Side-chain edits in a nanobody directed at a DUF3144 domain-containing protein

The binder covered a mostly helical surface of the target, a DUF3144 domain-containing protein from Gammaproteobacteria. The site comprised a largely nonpolar stretch of helix, a short loop, and a following helix with acidic and hydrophobic side chains. All structures and binding outcomes here were computed, and none was measured.

Target sequence: MTAPKTDDDLYWDQVDAFLEQANNACDNADPGVVAAALLNAAARFNAFVVAHASLDKKEFADDVEGTTHFISGRFRDQLKAHMEDYRDHYAELIGTREHPEG

Starting nanobody (VHH) sequence: QVQLVESGGGLVQAGDSLRLSCAASGLTGSLLAMGWFRQAPGREREFVASILVPYGLTYGTDSVKGRFAISRDNAKNTMYLQMNSLKPEDTAVYYCAAKVIDKNLRTQLYWGQGTQVTVSS

Here is the predicted structure of the unmutated complex.
């Protein structure tokens, strides 16, 4: 028997799918351009979700700053975690053969 | 078909608390938001509080901030409105609302039948 996918499994499947698309785009575009485009697309789609989820126009308008702060904070935490992962596993992830002593 | 069933309303005195529940069933798409509106006699239906489901963020209108708290349980099918320090001005029919998005990115707004909250002075 196979268990149905959890919400966590579906989330990471989608993250992996976006990363695969970004990696494929690098075949024909500078990685810096791809990264910038992805960041802008993420901002636009998160704004889309928030706006379409809104039940009240006034509350949406009044809460733009707070909602933006929250979503930016989530991104900041995610980016920091990934930056620290590259820091801690630099040789392995960047493909440089550096073998720390000890 | 989507159905929203409110419960927990009643008659209370000023200063009392009530907890409203909204049970959702029959969801046919992705749930984006759940929330509460209220309508007093002779007045327009007004927004009270909501949860932005994908983020777990909560919002509330100024007149209820600090007194009402909205939450959703981990099973994701029931939403609550905890109403503290009730005032006669909170007297209204309270409606649960849910917003669902389909695969074509079209949203639909659903309403419950309402539950009466009466706060006597």

Numbering ran sequentially along each chain, without an antibody scheme. Edits were always made in the binder, on the best design so far (the incumbent), initially the starting nanobody.

1. Ser50 to Ile with Leu57 to Val, both in CDR2, left the predicted hold on the target far looser than the incumbent's. Ser50 had rested against target Leu55, and Leu57 against target Phe70. The variant could not be placed reliably, so crowding by isoleucine and the shorter reach of valine were only possible explanations.

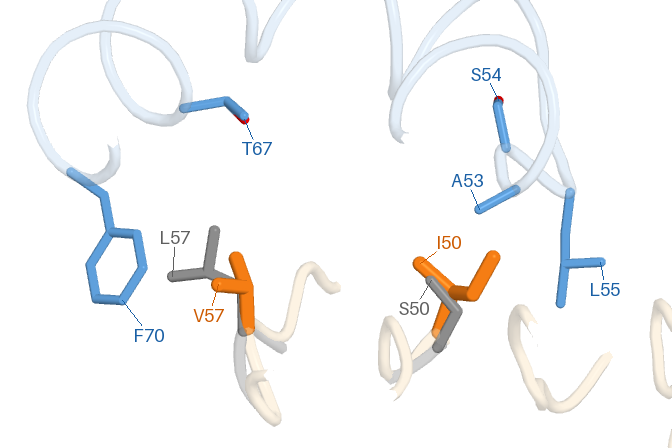
Ser50 to Ile and Leu57 to Val, overlaid on the incumbent's pose, with old side chains gray, new ones orange, and target residues including Leu55 and Phe70 blue. In every panel, a dashed line is a polar contact in that particular model; the text counts only contacts that most of the models share.

2. The variant combining Met34 to Trp (CDR1), Tyr59 to Met (CDR2) and Ile101 to Thr (CDR3) was evaluated, and the computed verdict was detrimental. Met59 lay against target Glu59 and Asp63 but lacked the tyrosine's hydrogen bond to target Thr67. Positions 34 and 101 made marginal contact at most, before and after. The missing bond was a plausible cause, though it was not isolated.

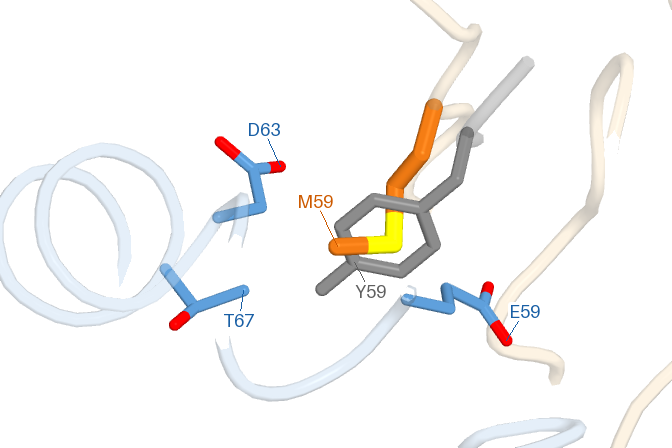
Tyr59 to Met beside target Glu59, Asp63 and Thr67.

3. For the Leu32 to Tyr variant, in CDR1, the predicted strength of binding shrank. Leucine had packed against target His52 and Ala53, whereas tyrosine met Val49 and Ala53. The larger ring apparently fitted less well, giving up the histidine contact.

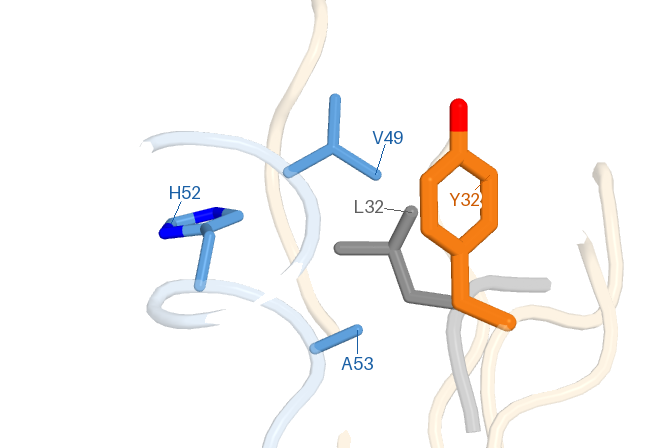
Leu32 to Tyr near target Val49, His52 and Ala53.

4. Tyr55 to Gln, in CDR2, gave what was likely a far poorer binder than the incumbent. The tyrosine had hydrogen-bonded to target Asn46 while lying against Val50, Phe70 and Ile71. No dependable binding mode emerged for the variant. Glutamine could also form hydrogen bonds, which suggested that this hydrophobic patch needed the ring.

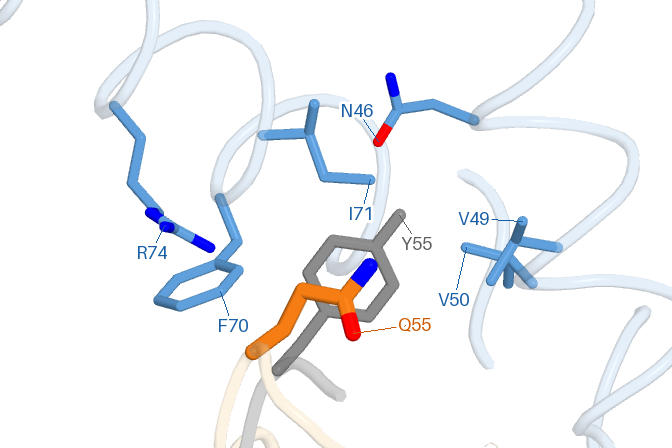
Tyr55 to Gln among target Asn46, Val50, Phe70 and Ile71.

5. When Gly35 to Leu (CDR1) and Tyr59 to Trp were assessed together, the variant was predicted to bind far less strongly than the incumbent. Gly35 had grazed target Leu55, and Tyr59 had engaged target Asp63 and Thr67. Both edits added bulk and either might have clashed, but the variant's position was too uncertain to tell.

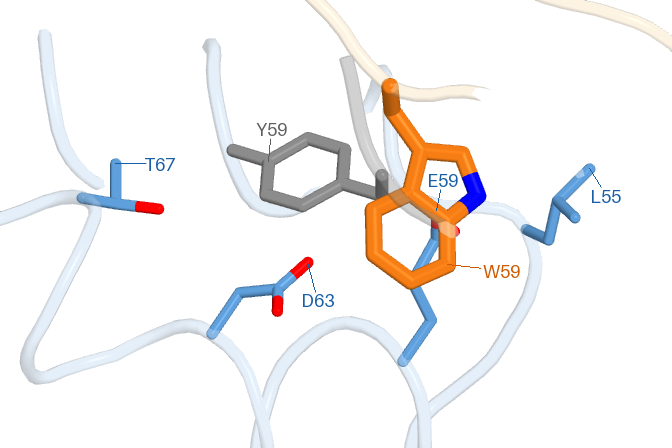
Tyr59 to Trp near target Glu59, Asp63 and Thr67.

6. Tyr55 to Asp, Leu57 to His and Ile101 to Arg together left the modelled hold far looser, with no trustworthy placement. Charged or polar groups replaced two residues that had packed against target Phe70 and one that had brushed target Phe48. Given round 4, losing Tyr55 might have been sufficient.

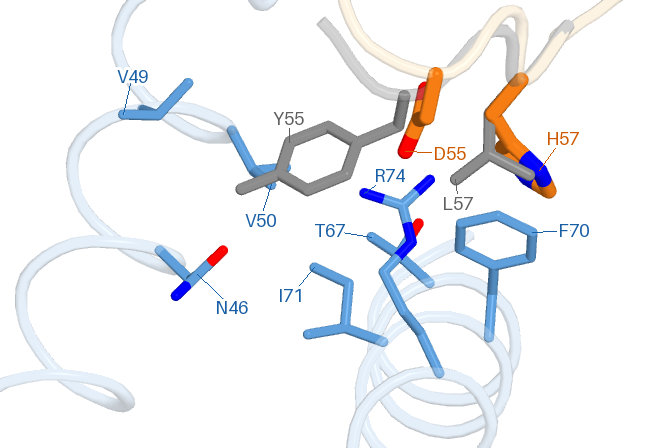
Tyr55 to Asp and Leu57 to His, overlaid on the incumbent's pose, near target Asn46, Val50, Phe70 and Ile71.

7. Ala33 to Glu (CDR1) with Leu57 to Ile was predicted to be severely detrimental. Ala33 had sat against target Ala53 and Leu55, a nonpolar spot probably ill suited to a long, charged side chain. Isoleucine also reshaped the residue that had faced target Phe70. With the complex unresolved, the two effects could not be separated.

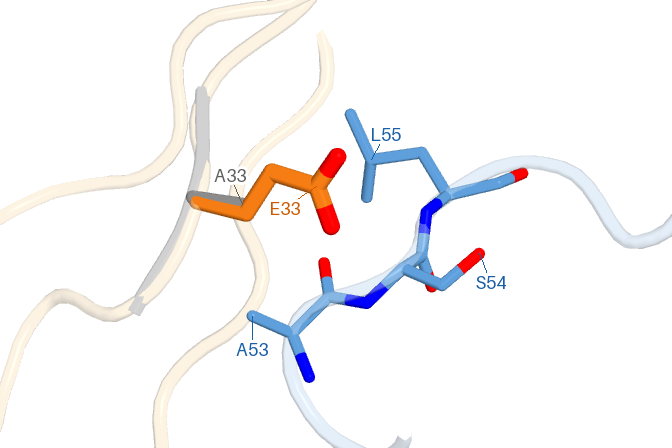
Ala33 to Glu, overlaid on the incumbent's pose, beside target Ala53, Ser54 and Leu55.

8. For the Lys99 to Trp variant, in CDR3, the computed strength of binding fell steeply, and no convincing arrangement was found. Lysine had hydrogen-bonded to the backbone of target His52 and Ser54 and packed against His52, Ala53 and Leu55. Its amine suited the carbonyl oxygens exposed where a helix ends, a role that a rigid indole presumably could not fill.

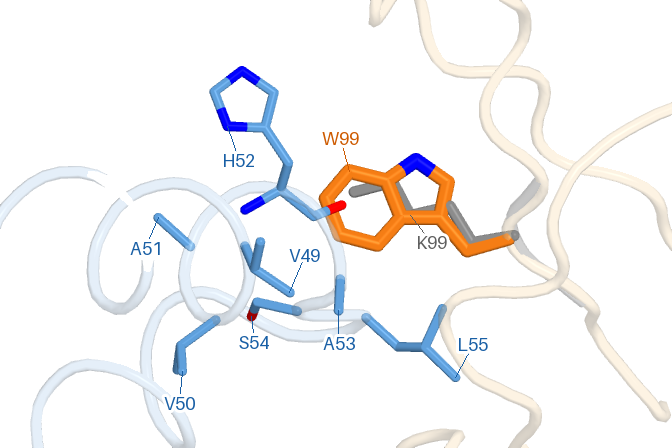
Lys99 to Trp, overlaid on the incumbent's pose, near target His52, Ala53, Ser54 and Leu55.

9. Ala33 to Gly yielded a likely better binder, which became the incumbent. Glycine only skimmed target Ala53 and Leu55, where alanine had packed, and binder Ser50 lost its contact with target Leu55. These losses did not explain the gain, although removing the methyl group might have relieved a tight fit.

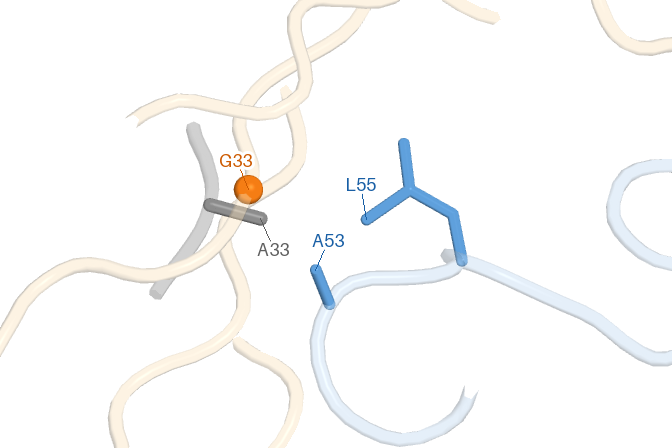
Ala33 to Gly beside target Ala53 and Leu55.

10. Assessed together, Gly33 to Ser, Tyr55 to Asp and Tyr59 to Phe were predicted to make the variant bind far less strongly than the incumbent. The edits restored a side chain near target Ala53, removed the ring beside target Phe70 and Ile71, and deleted the hydroxyl that had bonded to target Thr67. No reliable complex resulted, as with the earlier replacements of Tyr55.

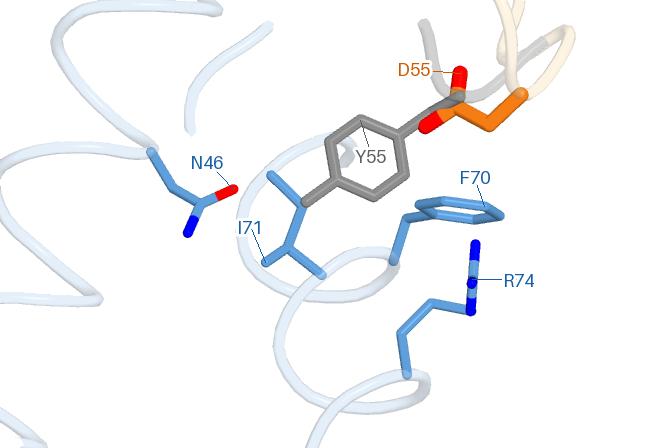
Tyr55 to Asp, overlaid on the incumbent's pose, among target Asn46, Phe70, Ile71 and Arg74.

11. Leu52 to Gly, in CDR2, left the expected hold far looser. Leucine had covered target Val50, and without it the binder had no well-defined position. Glycine probably left a gap and may also have made the loop more flexible.

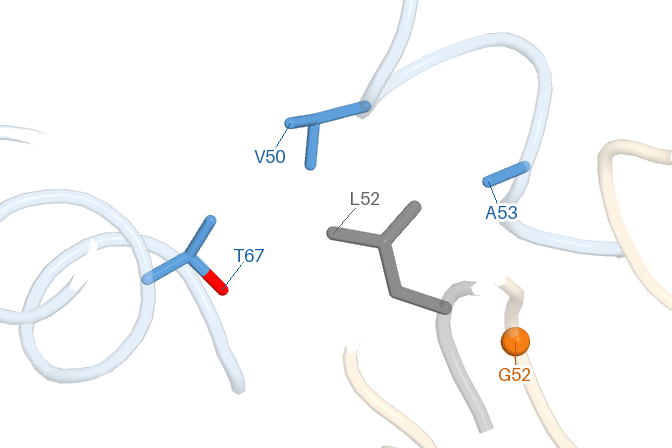
Leu52 to Gly near target Val50, Ala53 and Thr67.

12. For Leu52 to Lys with Leu57 to Tyr, the computed verdict was beneficial, and both edits entered the incumbent. Lys52 kept the contact with target Val50, extended along Ala53, Ser54 and Thr67, and formed a salt bridge with Glu59. Tyr57 retained the leucine's contacts with target Thr67 and Phe70, added Gly66, and hydrogen-bonded to Asp63. Each thus paired nonpolar packing with a polar tip that met an acid, though neither could be credited alone. The gain came despite lost contacts between binder Tyr55 and target Phe70 and between binder Lys99 and target Ala53, and the loss of binder Tyr59's hydrogen bond to target Thr67.

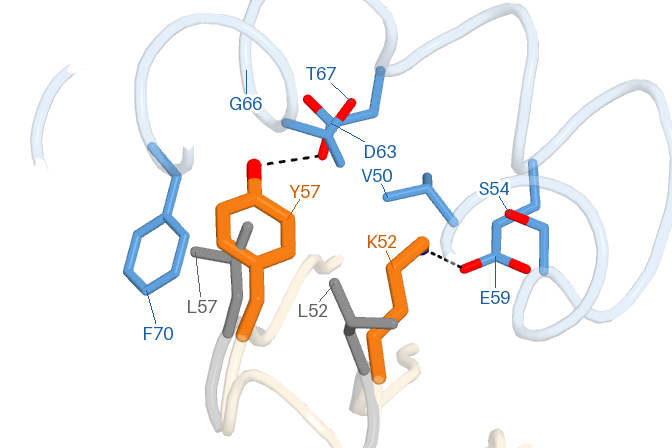
Leu52 to Lys and Leu57 to Tyr with target Val50, Glu59, Asp63, Thr67 and Phe70.

13. For the Lys99 to Glu variant, the predicted strength of binding dropped sharply. Glutamate made only glancing contact with target His52 through Leu55, and the backbone hydrogen bonds disappeared. A carboxylate could not donate hydrogen bonds to carbonyl oxygens. Together with round 8, this pointed to a need for lysine's slender, positively charged side chain.

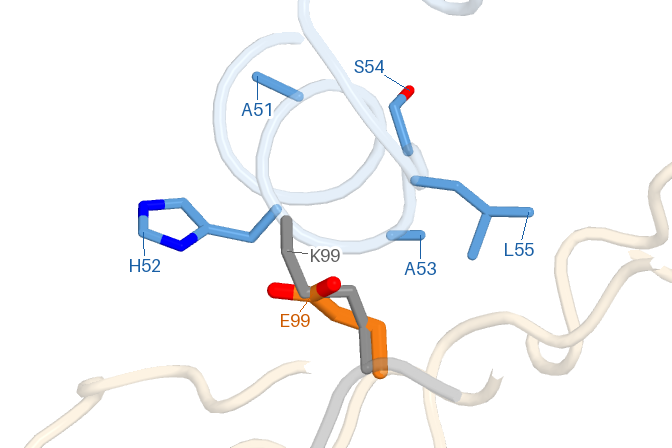
Lys99 to Glu beside target His52, Ala53, Ser54 and Leu55.

14. Pro54 to Ala and Gly56 to Asp (CDR2), with Thr107 to Ser (CDR3), gave a likely better binder, and all three were carried forward. Ser107 kept the threonine's packing against target His52 and added a hydrogen bond to it. Ala54 only brushed target Val49 and Arg74, whereas proline had packed against Val49, and position 56 had no persistent partner either way. Binder Ile101 and Leu109 gained contacts with target His52 and Leu55, respectively. Closer CDR3 engagement was a plausible explanation, but no edit was tested singly.

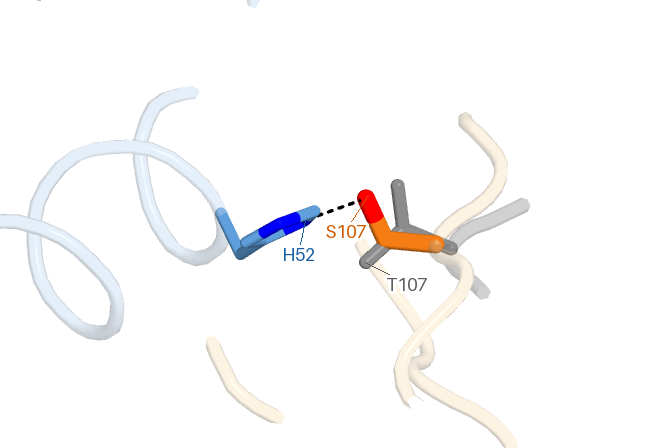
Thr107 to Ser beside target His52.

15. On assessment, the Gln108 to Thr variant, in CDR3, was predicted to bind about as strongly as the incumbent, and the edit was not kept. Neither side chain made lasting contact with the target, consistent with a position outside the interface.

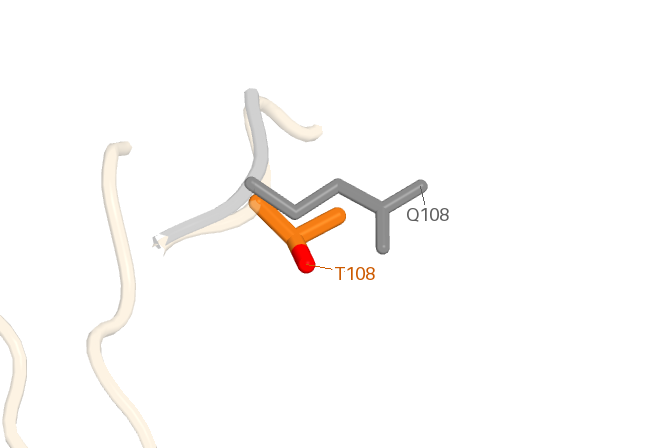
Gln108 to Thr, with no target residue close enough to be drawn.

16. Met34 to Gln, Tyr57 to Pro and Ser107 to Lys left the modelled hold far looser, and the variant's placement was uncertain. Met34 had been peripheral, but the other edits removed the side chains that had hydrogen-bonded to target Asp63 and His52. Proline also lacked the ring that had met target Phe70 and might have distorted CDR2. The individual contributions remained unknown.

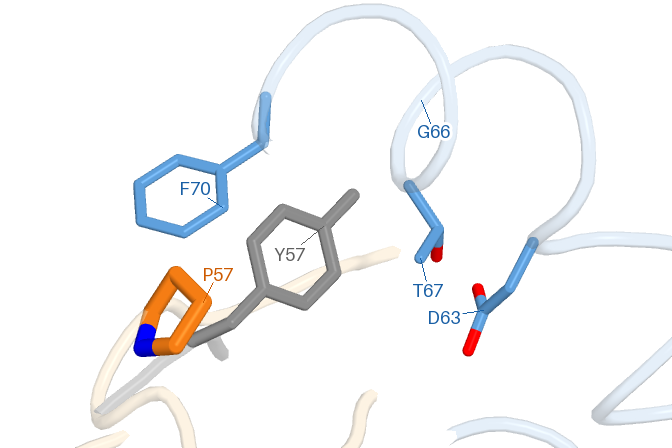
Tyr57 to Pro near target Asp63, Gly66, Thr67 and Phe70.

The best design overall was that of round 14, carrying Gly33, Lys52, Ala54, Asp56, Tyr57 and Ser107. It was predicted to bind far better than the starting nanobody, with a confidently modelled interface.

Final sequence: QVQLVESGGGLVQAGDSLRLSCAASGLTGSLLGMGWFRQAPGREREFVASIKVAYDYTYGTDSVKGRFAISRDNAKNTMYLQMNSLKPEDTAVYYCAAKVIDKNLRSQLYWGQGTQVTVSS

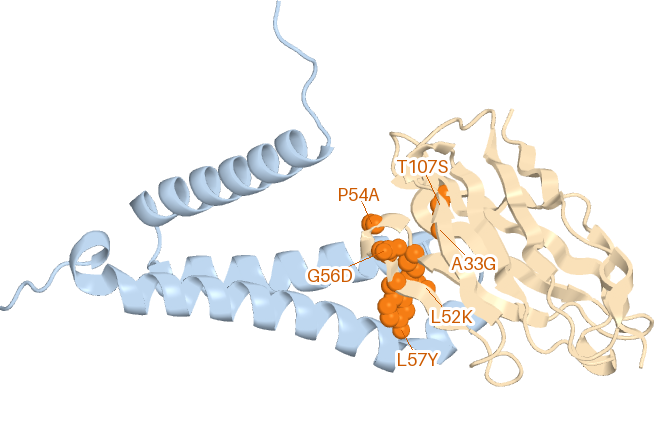
The final complex, with the target pale blue, the binder pale orange, and side chains differing from the start shown as orange spheres.

The predictions most clearly favored retaining two binder residues: Tyr55, whose ring met target Val50, Phe70 and Ile71 while its hydroxyl bonded to Asn46, and Lys99, which bonded to the backbone of target His52 and Ser54. They also favored long side chains with hydrogen-bonding tips toward target Glu59 and Asp63, supplied jointly by binder Lys52 and Tyr57. Around target His52 they preferred binder Leu32 and, with less direct evidence, a small hydroxyl-bearing residue at 107. Binder position 33 did best as glycine, while binder Phe37 and Leu109 gave nonpolar cover to target Leu55. The predictions disfavored nonaromatic polar residues at binder position 55, a bulky or acidic residue at 99, tyrosine at 32 and glycine at 52. Added bulk near target Leu55 was also suspect, although it was mostly tested alongside other edits.